# Tuning a minibinder against a CheY-like protein

The target is a CheY-like chemotaxis protein from Alphaproteobacteria, or possibly one domain of it.

Target sequence: MLVVEDEPILRLDAISMVEKAGFEAVEALSSADAIRLLEERLDIRLVYMDLDMPRSRKGIEIAAAIRKRWPPIEIILTAAYFTRESVELPERAEFYPKPVDHVEIVGAMRRLMDREAAKPV

Starting minibinder: MSEKERRILRKIRLMLAHFERLDDLHRERMRELAARGDEEGMRREAEHFVRVMEKQSRIYFGQLEAMARQ

Backbone model:
Amino acid sequence: MLVVEDEPILRLDAISMVEKAGFEAVEALSSADAIRLLEERLDIRLVYMDLDMPRSRKGIEIAAAIRKRWPPIEIILTAAYFTRESVELPERAEFYPKPVDHVEIVGAMRRLMDREAAKPV
Amino acid sequence: MSEKERRILRKIRLMLAHFERLDDLHRERMRELAARGDEEGMRREAEHFVRVMEKQSRIYFGQLEAMARQ
């Protein structure tokens, strides 16, 4: 599972949620780093991305590109600076306003990974 | 230090990192607007930042207050 977060304290918190959900976290410090990792790693099935990154402000555009290029990959987006209504979510992407609820996010990660695992090759 | 106090301190550290991040994001957005000479955009950005920070402060301090009462 890919965590896209450039702030180290927030990144560690996101990693703890991924591990609580039962998955391995792969870390990306920017949207560009996320794309590079998705090109290199065929085992990434979910992307958890913070939209509030000051130096990677194209998160919505990148989420749309990920959906188009890797359609099976599930996408979770979080933000405080944006509302769900203010952004164009890619198809099937889920949006969680900050502060995120760990129980809710861990549940979403498990649900989406189960849905991904059920898909035909 | 108690387990309760450790959880509260961790929450405060997250809150501070989160607020600093939002301030940095605001500054980057304002810099771009200023470079374009978009004065109305700058006014809207300033108002938006205030609303975001007020909302986020209310939520985080509410959570901290609830944790202190448990």
């Amino acid at each position: 599972m890919l965590v896209v977060e450039d702030e180290p304290i927030l990144r560690l918190d996101a990693i703890s949620m991924v591990e609580k959900a039962g998955f391995e976290a792969v870390e990306a410090l920017s949207s560009a780093d996320a794309i590079r990792l998705l090109e290199e790693r065929l085992d990434i099935r979910l992307v958890y991305m913070d939209l509030d990154m000051p130096r990677s402000r194209k998160g919505i555009e990148i989420a749309a590109a990920i959906r188009k290029r890797w359609p099976p990959i599930e996408i979770i987006l979080t933000a405080a600076y944006f509302t769900r209504e203010s952004v164009e979510l890619p198809e099937r992407a889920e949006f969680y306003p900050k502060p995120v609820d760990h129980v809710e996010i861990v549940g979403a990660m498990r649900r989406l990974m189960d849905r991904e695992a059920a898909k035909p090759v | 230090m108690s387990e309760k106090e450790r959880r509260i301190l961790r929450k405060i550290r997250l809150m501070l990192a989160h607020f600093e991040r939002l301030d940095d994001l605001h500054r980057e957005r304002m810099r771009e607007l200023a470079a374009r000479g978009d004065e109305e955009g700058m006014r809207r950005e300033a108002e938006h930042f205030v609303r975001v920070m007020e909302k986020q402060s209310r939520i985080y301090f509410g959570q901290l207050e609830a944790m202190a009462r448990q």

All structures and effects on binding described here come from computation, and none from experiment.

## 1. What does F49→W do?

The binder's F49, on its second helix, rests against Y81 in a target loop. Tryptophan is predicted to weaken binding greatly, and the model finds no reliable placement for the binder. The larger ring probably lacks room beside the tyrosine.

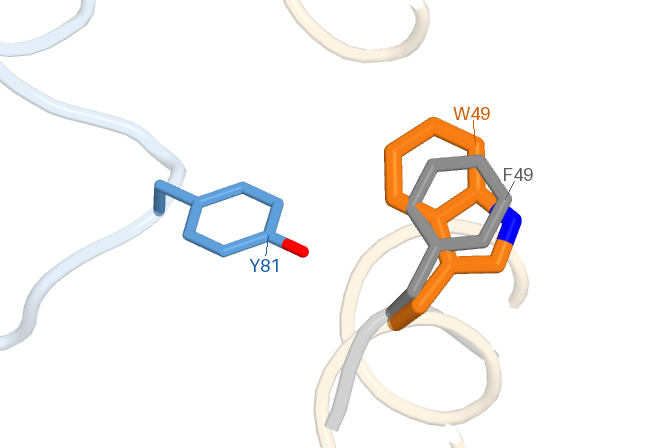
F49→W overlaid on the earlier pose near target Y81, with the old side chain gray, the new one orange and the target's residues blue. Each close-up shows one of several predicted models, with close polar atoms joined by dashes; the text follows the consensus of the predictions, so the two can differ.

## 2. How does H48→E fare?

The neighboring H48 touches target Y81 and hydrogen-bonds to its backbone. This mutation comes out behind in the prediction. Glutamate keeps the contact but loses the bond, plausibly because it has no side-chain hydrogen to donate to a backbone carbonyl.

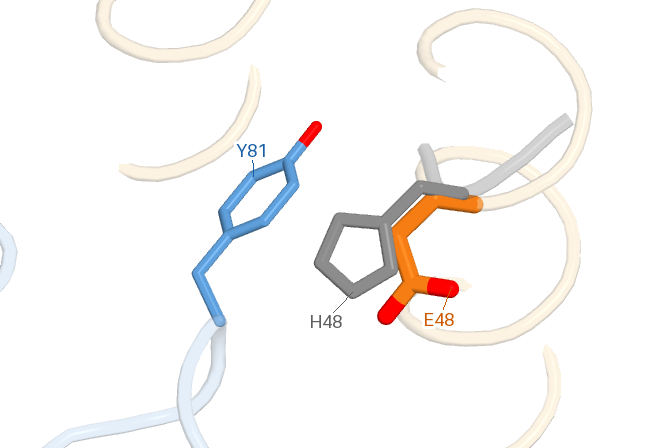
H48→E beside target Y81.

## 3. What about I59→E?

Farther along the second helix, I59 lies against the target's P99. The calculation rates the swap about even, so the starting design stays. Glutamate still reaches the proline, suggesting that a side chain's carbon stem is enough here.

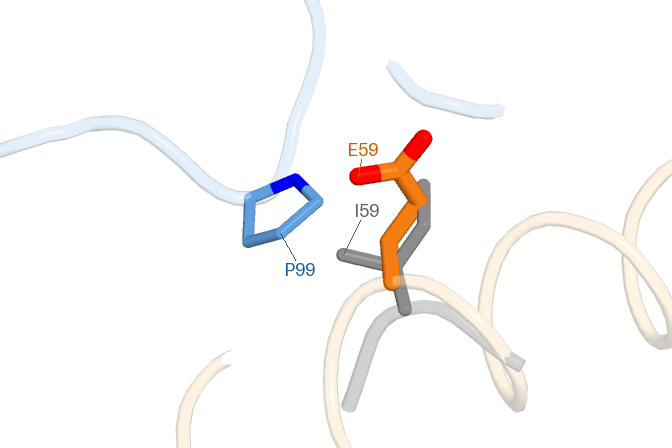
I59→E beside target P99.

## 4. What follows from L14→N?

On the binder's first helix, L14 meets the target's helical residues I9 and D13. Asparagine is strongly disfavored by the calculation, and no dependable binding arrangement emerges. A shorter, polar side chain likely makes a poor cover for the greasy I9.

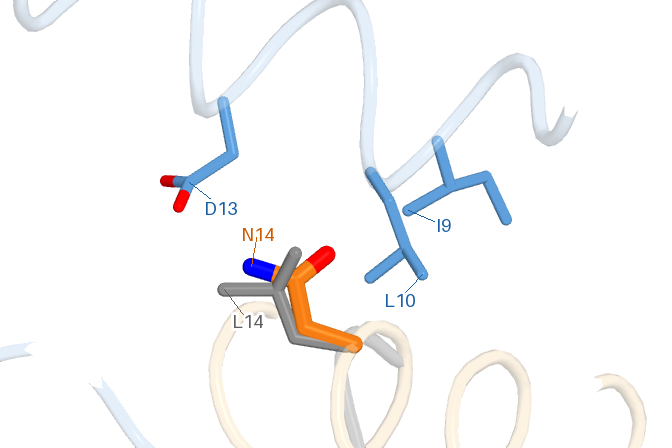
L14→N overlaid on the earlier pose, with target I9, L10 and D13.

## 5. How does F49→I compare?

This step returns to the phenylalanine against target Y81. Isoleucine is predicted to be very harmful. The binder docks differently, with the new side chain only grazing target I9. Together with step 1, this suggests that the site needs phenylalanine's size and flat shape as well as its hydrophobicity.

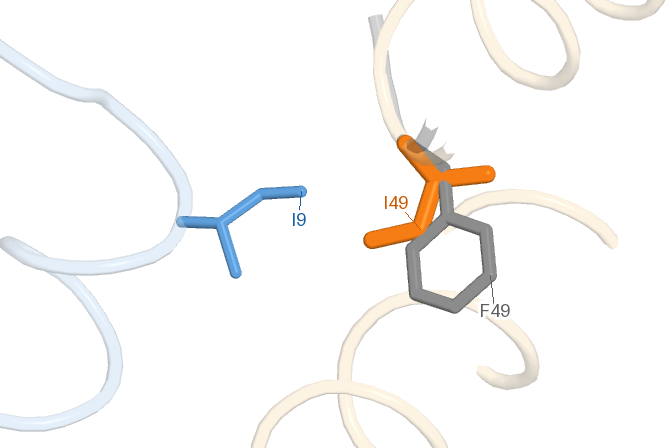
F49→I near target I9, with the old binder overlaid on the variant's pose.

## 6. What happens with A17→Y?

The binder's small A17 sits against target I9. Tyrosine comes out far behind in the prediction. It keeps I9 and adds target E7, while the binder's R21 and L25 lose their side-by-side contacts with target D52 and R57, respectively. The bulky ring may keep the helix from seating closely.

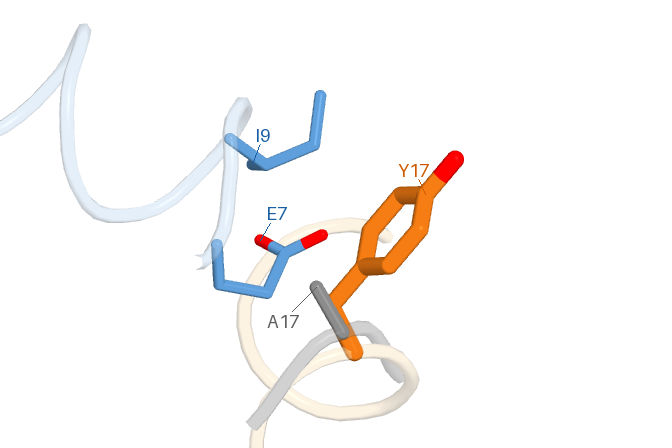
A17→Y with target E7 and I9.

## 7. Where does R21→S lead?

The binder's R21 forms salt bridges with target E5, D6 and D50, hydrogen-bonds to the backbone of D52, and touches D52, M53 and P54. It also lies near the target's positively charged K98.

Predicted binding is essentially unchanged, and the mutation is not kept. Serine only brushes target E7, D52 and P54. Perhaps the arginine's salt bridges do little more than repay the cost of shedding water and approaching K98.

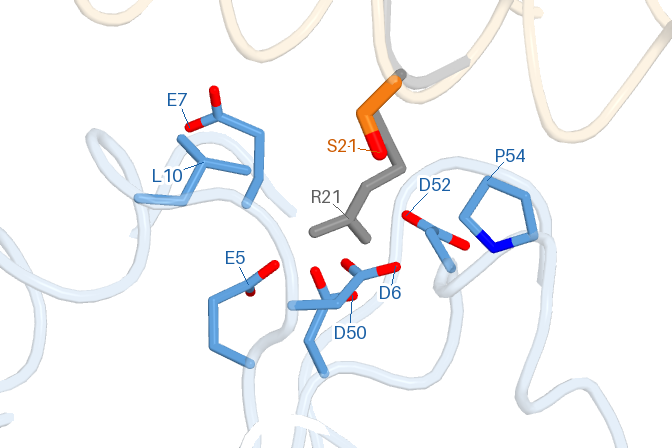
R21→S among target E5, D6, E7, L10, D50, D52 and P54.

## 8. What do E28→F/I59→K do together?

The binder's E28 skims the target loop at P54, R55 and R57, while I59 meets target P99. The pair is predicted to be harmless but brings no gain, so it is set aside. Phenylalanine settles against P54 and R55, and lysine retains P99. Both positions seem tolerant, though opposing effects could cancel.

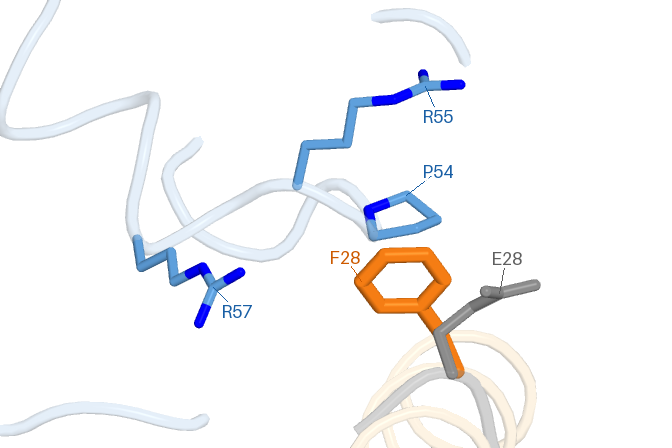
E28→F with target P54, R55 and R57.

## 9. How does H18→L turn out?

H18, on the first helix, leans on K98 in a target strand. Leucine is predicted to strengthen binding, and this variant becomes the best design so far.

L18 touches target A80 as well as K98. Elsewhere, the binder's E28 gains a hydrogen bond to the backbone of target R55, while E32 loses its salt bridge to target R57. A nonpolar side chain probably suits the alanine's methyl group and the lysine's carbon stem better than histidine does.

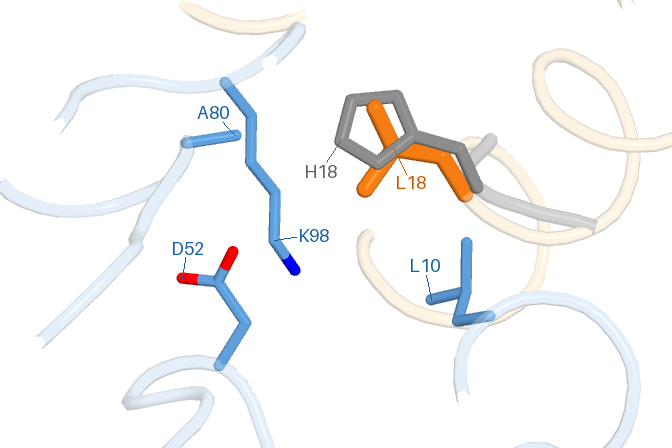
H18→L with target L10, D52, A80 and K98.

## 10. What comes of H26→F?

In the design now carrying L18, H26 both touches and hydrogen-bonds to target Y81. Phenylalanine is disfavored by the calculation. The binder adopts another orientation, leaving F26 in faint contact with target I9. A ring without polar atoms cannot keep the hydrogen bond, which may help fix the binder's position.

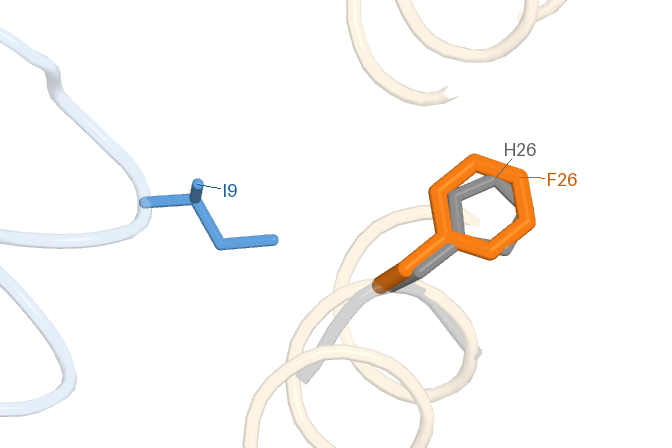
H26→F near target I9, with the old binder overlaid on the variant's pose.

## 11. What about L18→I/F49→I?

The binder's L18 covers target A80 and K98, and F49 adjoins target Y81. This combination is predicted to weaken binding sharply. The isoleucines make only glancing contacts, I18 with target P99 and I49 with target I9. F49→I was already very costly alone, so the effect of L18→I remains unclear.

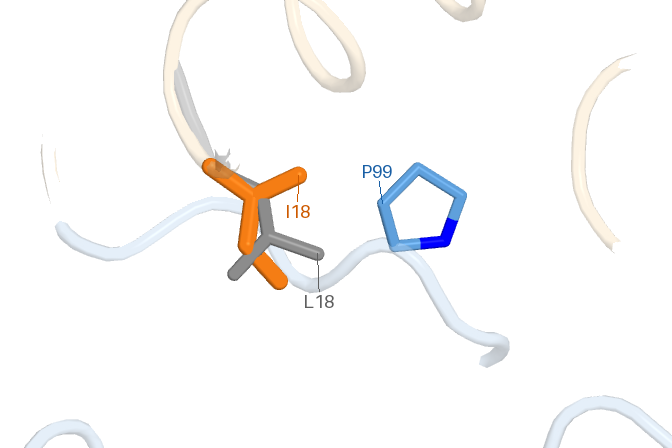
L18→I near target P99, with the old binder overlaid on the variant's pose.

## 12. What is the effect of E45→Q?

E45, on the second helix, also touches and hydrogen-bonds to target Y81. The mutation is predicted to be harmful. Glutamine preserves both interactions, but the binder's H26 loses its hold on Y81. Glutamate's charge may help organize the side chains around the tyrosine.

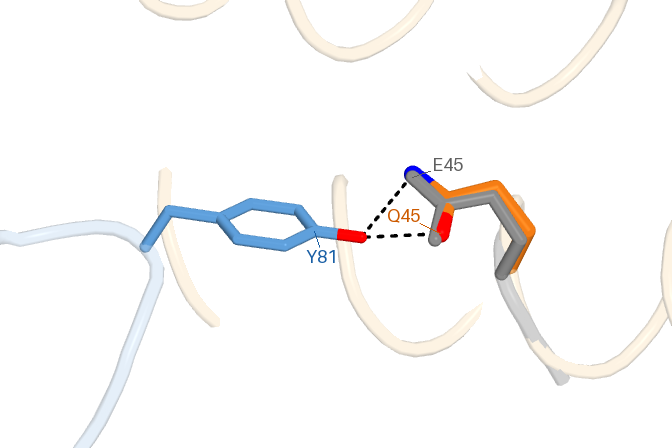
E45→Q beside target Y81.

## 13. How do R29→I/F49→Y fare?

The binder's R29 and F49 flank target Y81 from different helices. The double mutant comes out behind in the prediction. It docks in a different way, with I29 against target L12 and Y49 against target I9. Either mutation could have disturbed the fit around Y81.

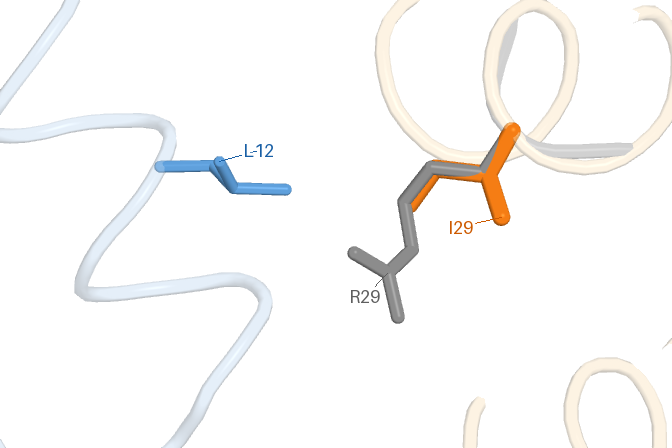
R29→I near target L12, with the old binder overlaid on the variant's pose.

## 14. What does R29→K do?

Here only the arginine lying against target Y81 changes, and the positive charge stays. The calculation disfavors this heavily. Lysine hardly reaches Y81, and the binder's H26 no longer rests against it. Arginine's broad, flat end probably fits the aromatic ring in a way that lysine's tip cannot.

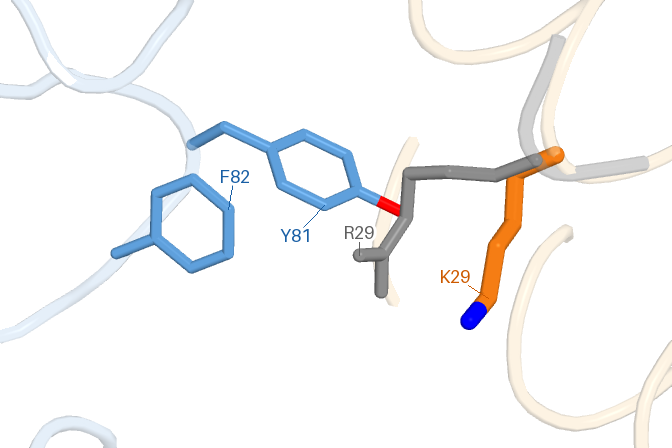
R29→K with target Y81 and F82.

## 15. Where do R29→L/H48→K lead?

The binder's R29 and H48 both touch target Y81, and H48 also bonds to its backbone. Together the mutations are predicted to weaken binding. The binder shifts, L29 meets target L12, and K48 finds no lasting partner. Other substitutions at each position have been disfavored alone, so both may contribute.

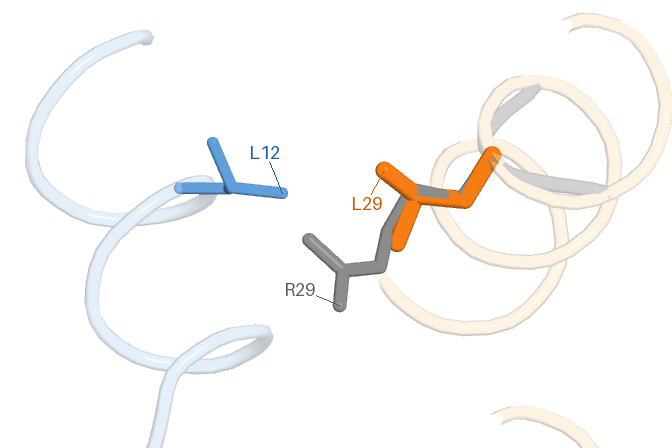
R29→L near target L12, with the old binder overlaid on the variant's pose.

## 16. What happens with E28→Y?

In the best design so far, E28 contacts target P54 and R55 and hydrogen-bonds to the R55 backbone. Tyrosine comes out level in the prediction and is not adopted. It only grazes P54, which suggests that glutamate's interactions with this loop are dispensable.

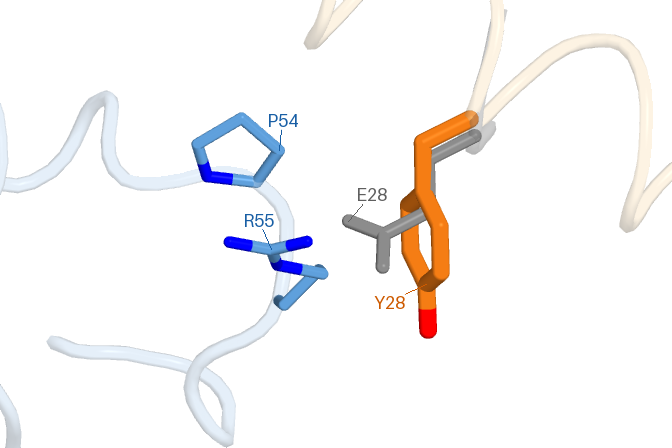
E28→Y with target P54 and R55.

## 17. How do R21→V/Y60→W turn out?

The binder's R21 still bridges to target E5, D6 and D50, touches D52, M53 and P54, and sits near K98. On the second helix, Y60 lies against target P99. The pair is favored by the calculation and joins L18 in the best design so far.

V21 nestles against target E7, D52 and P54, W60 keeps P99, and the binder's E32 regains its salt bridge to target R57. Valine may fill space that serine left open without burying a charge, and tryptophan may offer the proline a broader face. Neither was tried alone, so the credit cannot be divided.

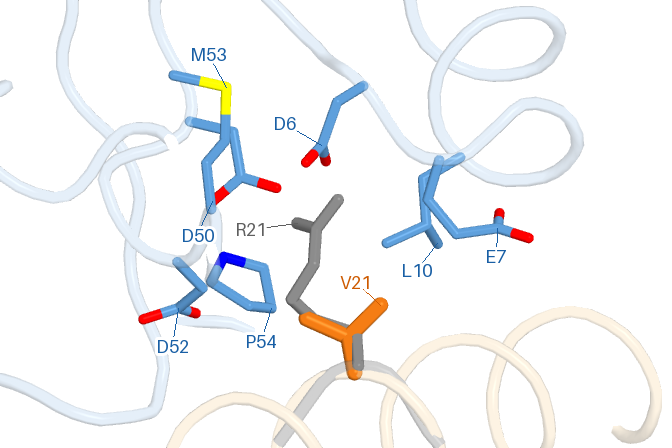
R21→V among target D6, E7, L10, D50, D52, M53 and P54.

## 18. What do L22→Y/F49→I do together?

The binder's L22 sits among target D52, A80 and Y81, with F49 also against Y81. The variant falls far behind in the prediction, and no credible docked structure results. Tyrosine may crowd the site, but F49→I could account for the drop by itself.

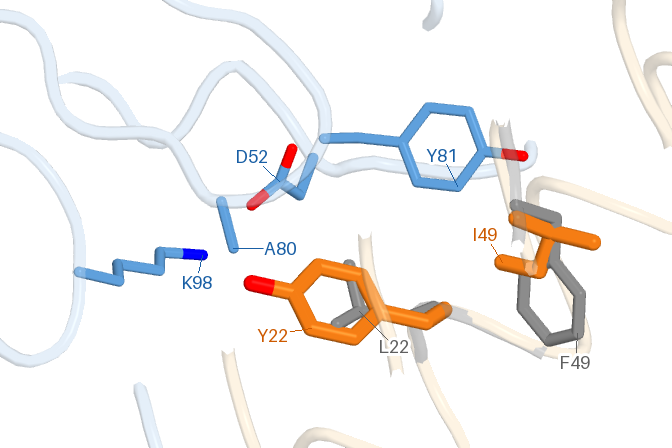
L22→Y/F49→I overlaid on the earlier pose, with target D52, A80, Y81 and K98.

## What this target wants from a binder

The best design overall carries H18→L/R21→V/Y60→W. It is predicted to bind more strongly than the starting design, with a confidently modelled interface.

Final sequence: MSEKERRILRKIRLMLALFEVLDDLHRERMRELAARGDEEGMRREAEHFVRVMEKQSRIWFGQLEAMARQ

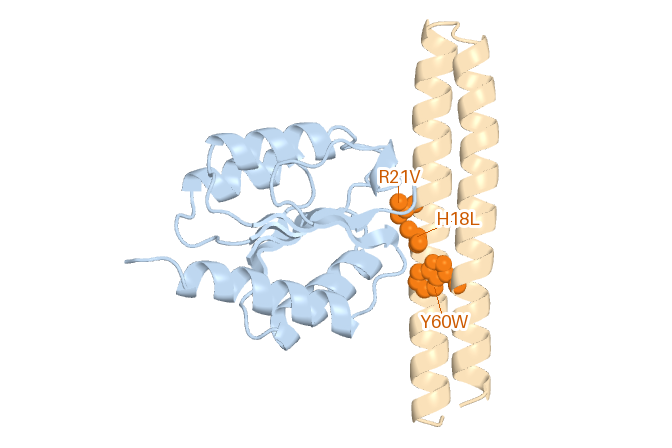
The final complex, with the target pale blue, the binder pale orange and the side chains that differ from the start as orange spheres.

The predictions favor a close fit around the target's Y81. On the binder, that means phenylalanine at 49, arginine at 29, and hydrogen bonds from H26, E45 and H48. Even the conservative R29→K and E45→Q are disfavored. Binder L22, L25 and V52 complete this cradle, though none was varied alone.

Along the first helix, the calculation prefers leucine at 14 and a small residue at 17 against target I9, and leucine at 18 against target A80 and K98. The acidic patch facing position 21 does not appear to need a positive partner: valine there is favored when paired with tryptophan at 60, against target P99.

Binder positions 28 and 59 look the most forgiving. The changes to avoid, according to the predictions, are a small polar residue at 14, bulk at 17, and substitutions that reshape the pocket around target Y81 or remove its hydrogen bonds.